# Side-chain swaps in a minibinder for a MarR family regulator

The surface this binder covered was mostly helical, with exposed aromatic and leucine side chains lying among charged ones. It belonged to a MarR family DNA-binding transcriptional regulator from Streptomyces. Every structure and binding outcome here came from computation, and none was measured in a lab.

Target sequence: MSADDRAASLREFDRWRRLTLMVGRFNQSMERMLADEFQVSLPEVLVLVELRHGPARGTRVQELSAAVGLDQSSMSRLVTRLERKGLTARVSCEHDRRGVYCALTPEGADRGERAEARCRTELTALLDAAAYDDRWAALVTRLRHEGPTAPTPTT

Starting binder, 86 residues: VDFDAFLSSLNLGGDFWDILAALFDLFRDLYNNGDDDIDDFFDFLDKVQKKLDEKGKLSDSEAMQFQQFKDGMRYMRDERRRRRRQ

This is the structural model for those sequences.
């Protein structure tokens, strides 16, 4: 790796690190709000949102794992907690043997929709506050920029 | 790299995101120095995660983030190894 390629790689890594840490702080704040107001975790809301935008009959747990970005054992435990809370139900399809499907209950659909909307307002407030934080202000400016087109990386 | 010394310097009872930032910095140093040290780093990450779990300190979102951190860094190691073989 040339010295120029190494320097560019380090800058890209440092941007990823900074973005990851900012998003992590946002997720922590969102999780506190979700626990207080909706008695769900952030990954639980992500599952409810995915199910709402998926097939009405339900989604295979394997497909949920890929969409949410969790391994299957973690997803299985999370789906079990959602089921215990009455927000999802396990559905078996007689024509799809061995498939385990997860579907929204009426309460899961309602709470998921309200939680998602609340996450949107919380995100706006978090970005507003982060715009005045020395760690994050530059990232926030780039995220909120309404230029003519999003930049495409040049190879 | 002396992972036991680095572990001793971590405040495992402190802010999760300060811990993650320190792990990012260690990975960056190992990644830039080559692959020979980096497999031991992933064993070290499992040790850190286990200790955080034992303290009951990982929320659902923090556990998700820790797993995503591990997966991203493993991807970077695997991509570098693929390119070096070619």
């Amino acid at each position: 790796m040339s010295a120029d390629d190494r320097a560019a790689s380090l800058r890209e890594f440092d941007r990823w690190r900074r973005l990851t840490l900012m998003v992590g702080r946002f997720n922590q704040s969102m999780e506190r709000m979700l626990a207080d107001e909706f008695q769900v975790s952030l990954p639980e809301v992500l599952v409810l949102v995915e199910l709402r935008h998926g097939p009405a009959r339900g989604t295979r747990v394997q497909e949920l794992s890929a969409a949410v970005g969790l391994d299957q054992s973690s997803m299985s435990r999370l789906v079990t907690r959602l089921e215990r809370k009455g927000l999802t139900a396990r559905v078996s399809c007689e024509h799809d043997r061995r498939g385990v499907y997860c579907a929204l209950t009426p309460e899961g659909a309602d709470r998921g929709e309200r939680a998602e909307a609340r996450c949107r307002t919380e995100l706006t407030a978090l970005l507003d506050a982060a715009a005045y934080d020395d760690r994050w202000a530059a990232l926030v400016t780039r995220l909120r920029h309404e230029g003519p087109t999003a930049p495409t990386p040049t190879t | 790299v002396d992972f036991d010394a680095f572990l001793s310097s971590l405040n495992l009872g402190g802010d999760f995101w300060d811990i993650l930032a320190a792990l990012f910095d260690l990975f960056r140093d190992l990644y830039n120095n080559g692959d020979d040290d980096i497999d031991d780093f992933f064993d070290f990450l499992d040790k850190v995660q286990k200790k955080l779990d034992e303290k009951g300190k990982l929320s659902d979102s923090e556990a998700m983030q820790f797993q995503q951190f591990k997966d991203g860094m493993r991807y970077m190691r695997d991509e570098r190894r693929r390119r070096r073989r070619q």

The binder's second helix lay along the target from Leu10 to Arg25, while its fourth reached from target Phe13 and Trp16 across to Glu31, Pro43 and Arg81. Each mutant was compared with the parent sequence, meaning the best design up to that point.

## 1. S61R and Q65Y

In the binder's fourth helix, Ser61 hydrogen-bonded to target Glu31 and rested against Leu42, while Gln65 grazed target Thr20 and Asn27. The S61R/Q65Y mutant was predicted to bind far worse. It could not be placed reliably on the target, but two bulkier side chains may have crowded a close polar fit.

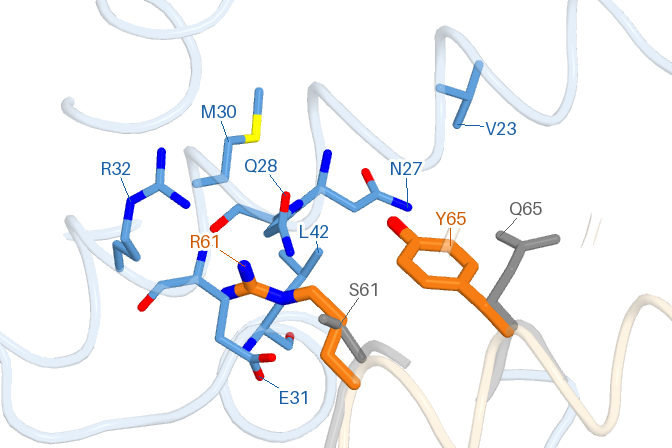
S61R and Q65Y laid onto the parent's pose near target Asn27, Glu31 and Leu42, with old side chains gray, new ones orange and target residues blue. Here and below, any dashes link polar atoms that lie close in one sampled model; the discussion ignores those that don't recur across predictions.

## 2. F24Y and G72V

Consider F24Y with G72V. Phe24, in the binder's second helix, sat against target Phe13, Trp16, Arg17 and Thr20, and Gly72, in the fourth, brushed target Trp16. Predicted affinity fell, and the pose became uncertain. Either the added hydroxyl or the branched valine could have been hard to accommodate near that tryptophan.

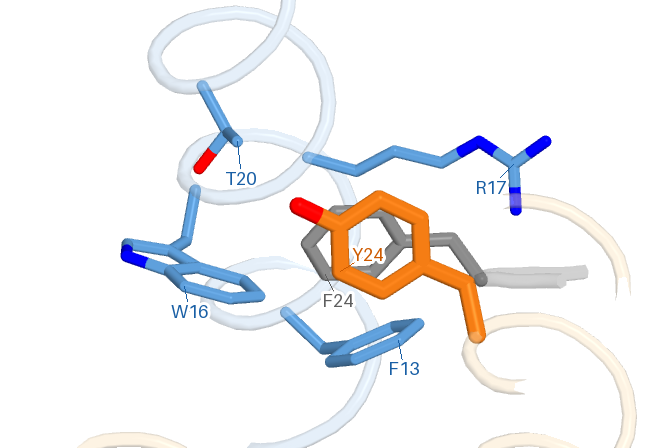
F24Y among target Phe13, Trp16, Arg17 and Thr20.

## 3. N32D

Binder Asn32, farther along the second helix, made glancing contact with target Arg6 and Leu10. With N32D, the modelled association seemed to hold. Aspartate settled against Leu10 but formed no salt bridge with Arg6, so the charge apparently added little. The swap was not kept.

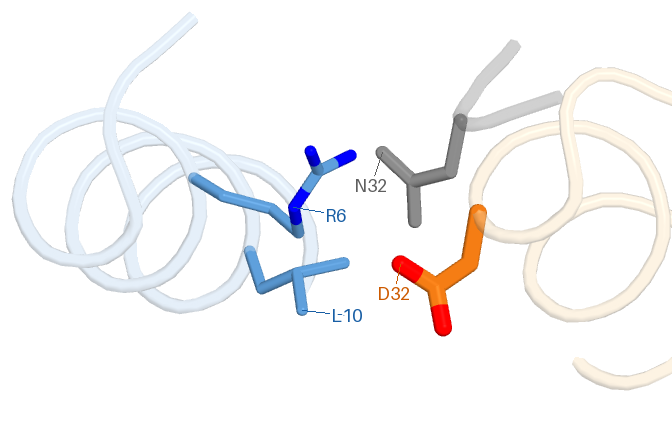
N32D near target Arg6 and Leu10.

## 4. D25L and D60E

Binder Asp25 formed a salt bridge with target Arg17. Asp60, early in the fourth helix, paired with target Arg81, hydrogen-bonded to Ser41 and touched Pro43, close to the acidic Glu31 and Glu44. The D25L/D60E mutant was predicted to bind much more weakly, with no dependable pose. Glutamate's extra length may have upset that polar network, though the leucine could also have been responsible.

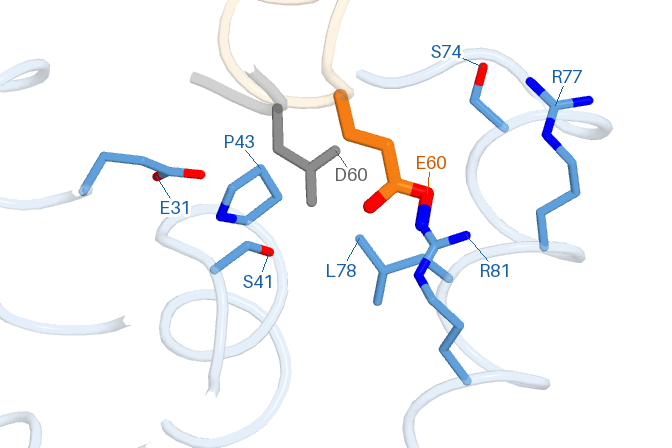
D60E near target Glu31, Ser41, Pro43 and Arg81.

## 5. F24W

F24W enlarged the binder ring that lay against target Phe13, Trp16, Arg17 and Thr20. Computed affinity dropped sharply. No trustworthy pose emerged, but this lone swap suggested that the site had too little room for an indole.

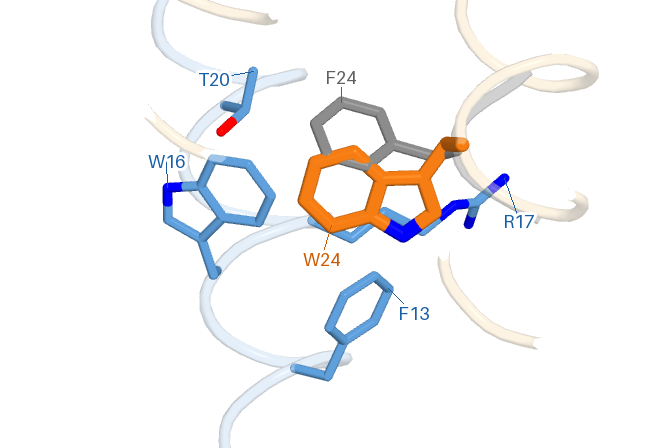
F24W among target Phe13, Trp16, Arg17 and Thr20.

## 6. D15G and R28T

Asp15, in a binder loop, paired with target Arg25. Binder Arg28, in the second helix, lay across target Leu10 and Phe13 and formed a salt bridge with Asp14. With D15G and R28T, the predicted association deteriorated. The binder's placement was unclear, and losing either charge pair might have contributed.

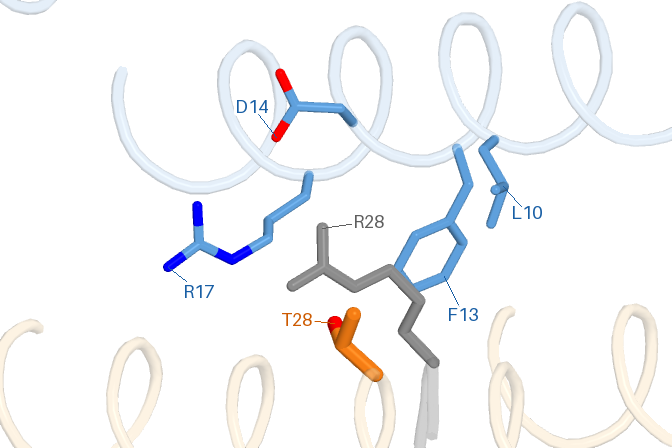
R28T near target Leu10, Phe13, Asp14 and Arg17.

## 7. R28D and E62A

R28D reversed the binder charge facing target Asp14, while E62A trimmed a fourth-helix glutamate that only skimmed target Gln28. This mutant was predicted to bind worse and lacked a convincing pose. Aspartate would plausibly repel Asp14 and, like threonine, be too short to cover Leu10 and Phe13, although neither replacement was tested alone.

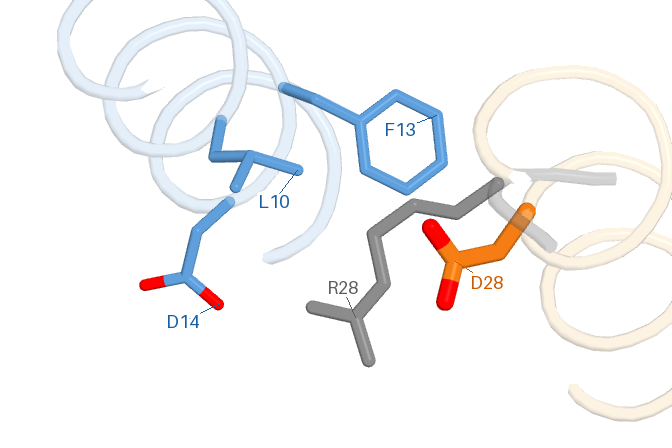
R28D near target Leu10, Phe13 and Asp14.

## 8. D25R

Consider D25R, which replaced the binder aspartate paired with target Arg17. Expected affinity was lower than the parent's. The geometry was unresolved, but a long, positive side chain facing another arginine was a likely cause.

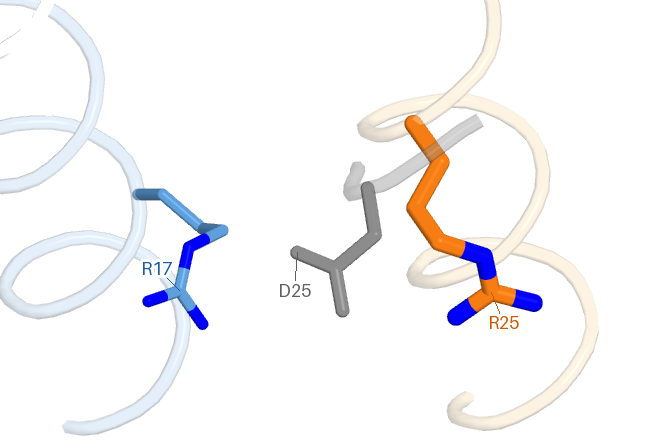
D25R beside target Arg17.

## 9. A21Q and M73E

Binder Ala21, in the second helix, touched target Leu21, and Met73, in the fourth, leaned on target Trp16. With A21Q and M73E, binding weakened in the prediction. Without a firm pose the cause stayed open: glutamine may have been too large, or glutamate a poor partner for an aromatic face.

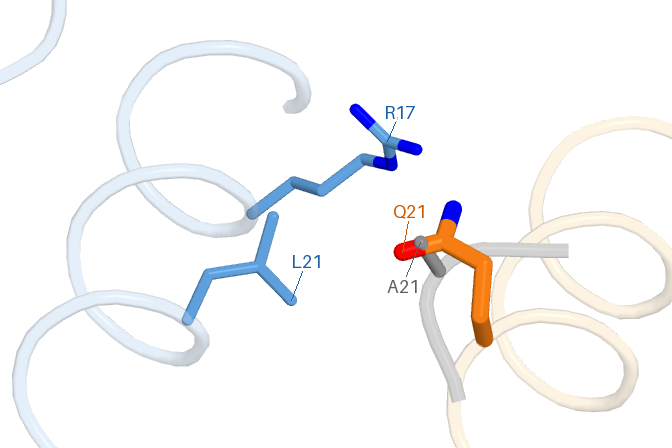
A21Q near target Arg17 and Leu21.

## 10. A21L and E62K

A21L enlarged the same binder alanine against target Leu21, and E62K flipped the charge at the fringe near target Gln28. The mutant was predicted to bind worse, again without a reliable placement. Polar and greasy replacements for Ala21 had now both fared poorly, hinting at limited space, though each came with a second swap.

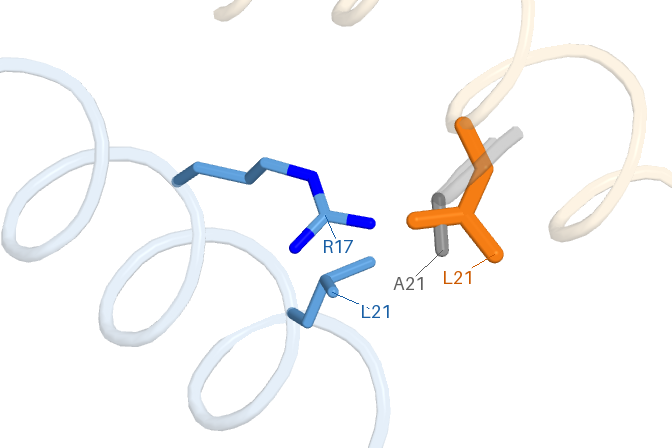
A21L near target Arg17 and Leu21.

## 11. F27A

F27A removed a ring from the binder's second helix that rested on target Phe13. Predicted affinity rose, and this mutant became the parent sequence.

Alanine still reached Phe13, while binder Met73 gained contact with it and binder Phe69 met target Trp16. Binder Ser59 and Ser61 each lost a hydrogen bond to target Glu31, and binder Asp60 no longer sat near that like charge. Removing bulk probably let the fourth helix settle against the target's aromatic pair.

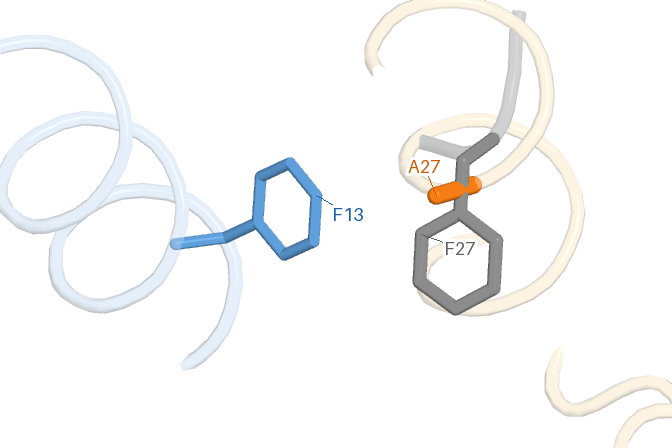
F27A beside target Phe13.

## 12. D60K and R80I

Binder Asp60 still engaged target Ser41, Pro43 and Arg81, and Arg80, late in the fourth helix, touched target Met1. With D60K and R80I, the computed association deteriorated badly, leaving no credible pose. Lysine would have put a positive charge beside Arg81. Together with the D60E mutant, this suggested a need for a short acid, though both tests included another swap.

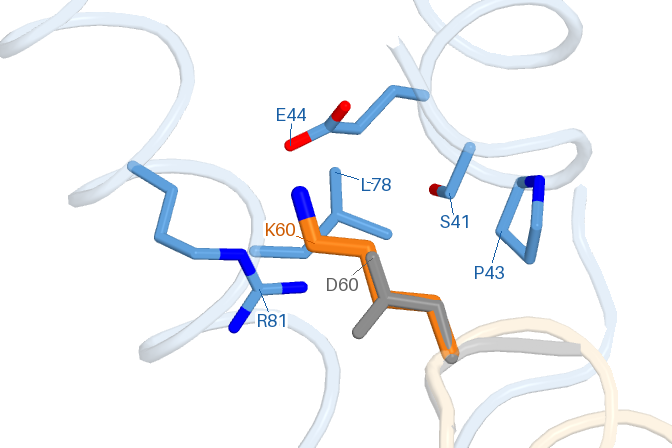
D60K laid onto the parent's pose near target Ser41, Pro43, Glu44 and Arg81.

## 13. F24L and Q65N

Binder Phe24 still lay against target Phe13, Trp16, Arg17 and Thr20, while binder Gln65 lightly touched target Thr20, Gly24 and Asn27. The F24L/Q65N mutant was predicted to bind better and became the parent sequence.

Leucine kept Trp16, Arg17 and Thr20 but traded Phe13 for Leu21, and asparagine hydrogen-bonded to Asn27. Elsewhere, binder Tyr31 gained a hydrogen bond to target Ser9, binder Ser61 recovered its backbone bond to Glu31, and binder Trp17 reached Gln28, though binder Arg28 left Leu10. Compact side chains seemed to suit both sites, consistent with the earlier tyrosine and tryptophan mutants, but the credit could not be divided.

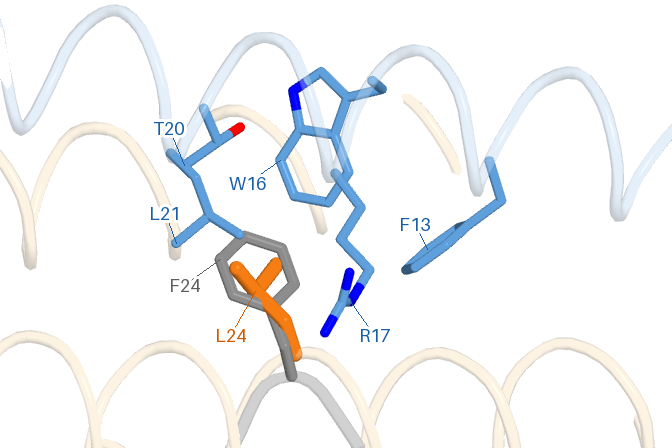
F24L among target Phe13, Trp16, Arg17, Thr20 and Leu21.

## 14. W17M and D25A

Consider W17M with D25A. Trp17, early in the binder's second helix, lay on target Gly24 and Gln28, and binder Asp25 retained its salt bridge to target Arg17. Modelled affinity rose, and both swaps were carried forward.

Methionine spread across target Leu21, Gly24, Arg25 and Gln28, and binder Arg28 returned to Leu10. Alanine scarcely reached Arg17, so that salt bridge was dispensable in this setting. Flexible methionine may have followed the surface better than a rigid ring, and the earlier leucine and arginine at position 25 may have been too bulky. Neither new swap was tested separately.

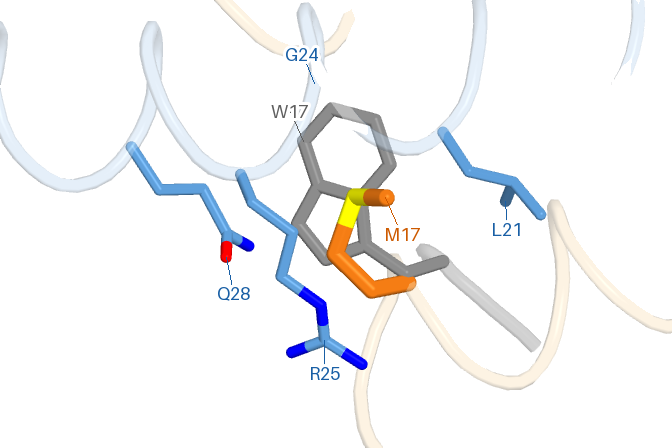
W17M against target Leu21, Gly24, Arg25 and Gln28.

## 15. A27I

A27I put a branched side chain in place of the binder alanine touching target Phe13. The predicted association weakened, and the swap was dropped. Isoleucine still met Phe13, but binder Arg28 lost target Leu10 and binder Arg80 lost target Met1. As with phenylalanine, bulk here probably kept neighbouring residues from seating well.

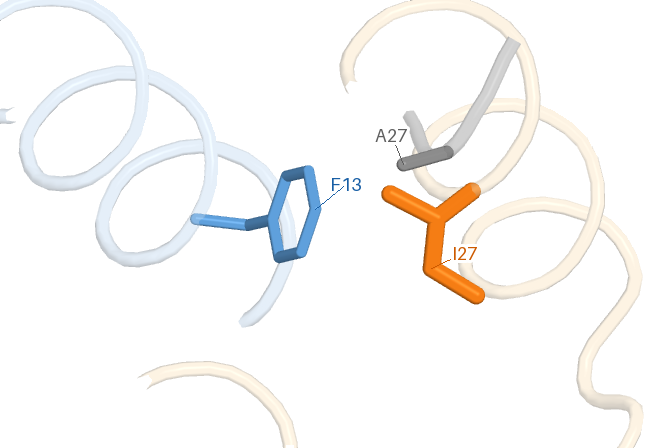
A27I beside target Phe13.

## What this target wants

The best design was mutant 14, carrying W17M, F24L, D25A, F27A and Q65N. It was predicted to bind far better than the starting binder, with a confidently modelled interface.

Its sequence: VDFDAFLSSLNLGGDFMDILAALLALARDLYNNGDDDIDDFFDFLDKVQKKLDEKGKLSDSEAMNFQQFKDGMRYMRDERRRRRRQ

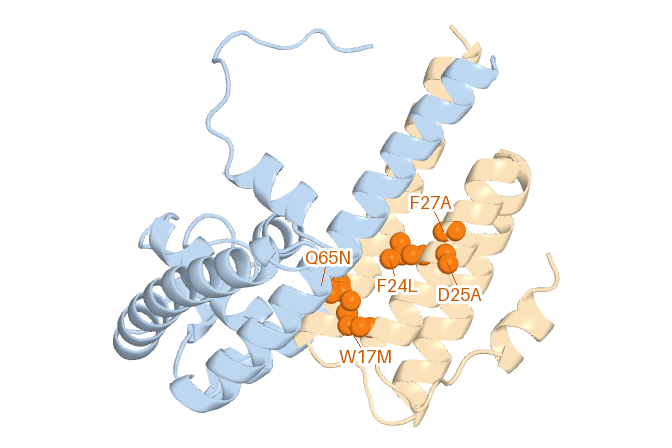
The whole final complex, with the target pale blue, the binder pale orange and side chains that differ from the start shown as orange spheres.

The predictions favored close nonpolar packing over target Phe13, Trp16 and Leu21. On the binder's second helix, that meant flexible methionine at 17, leucine at 24 and alanine at 27, with small residues apparently preferred at 21 and 25. From the fourth helix, Phe69, Met73 and Met76 covered the aromatic pair, while Met64 lay against the target's Leu42, Pro43, Leu46 and Leu70.

Around that core, the favored design matched polar partners: binder Arg28 with target Asp14, the short acid Asp60 with target Ser41 and Arg81, Ser59 and Ser61 with target Glu31, and Asn65 with target Asn27. Much of this evidence came from paired swaps, and some of these positions were never varied.

The clearest things to avoid, by these predictions, were tryptophan at binder position 24, bulk at 27 and arginine at 25. More tentatively, they argued against enlarging Ala21, Ser61 or Asn65 and against replacing Arg28 or Asp60.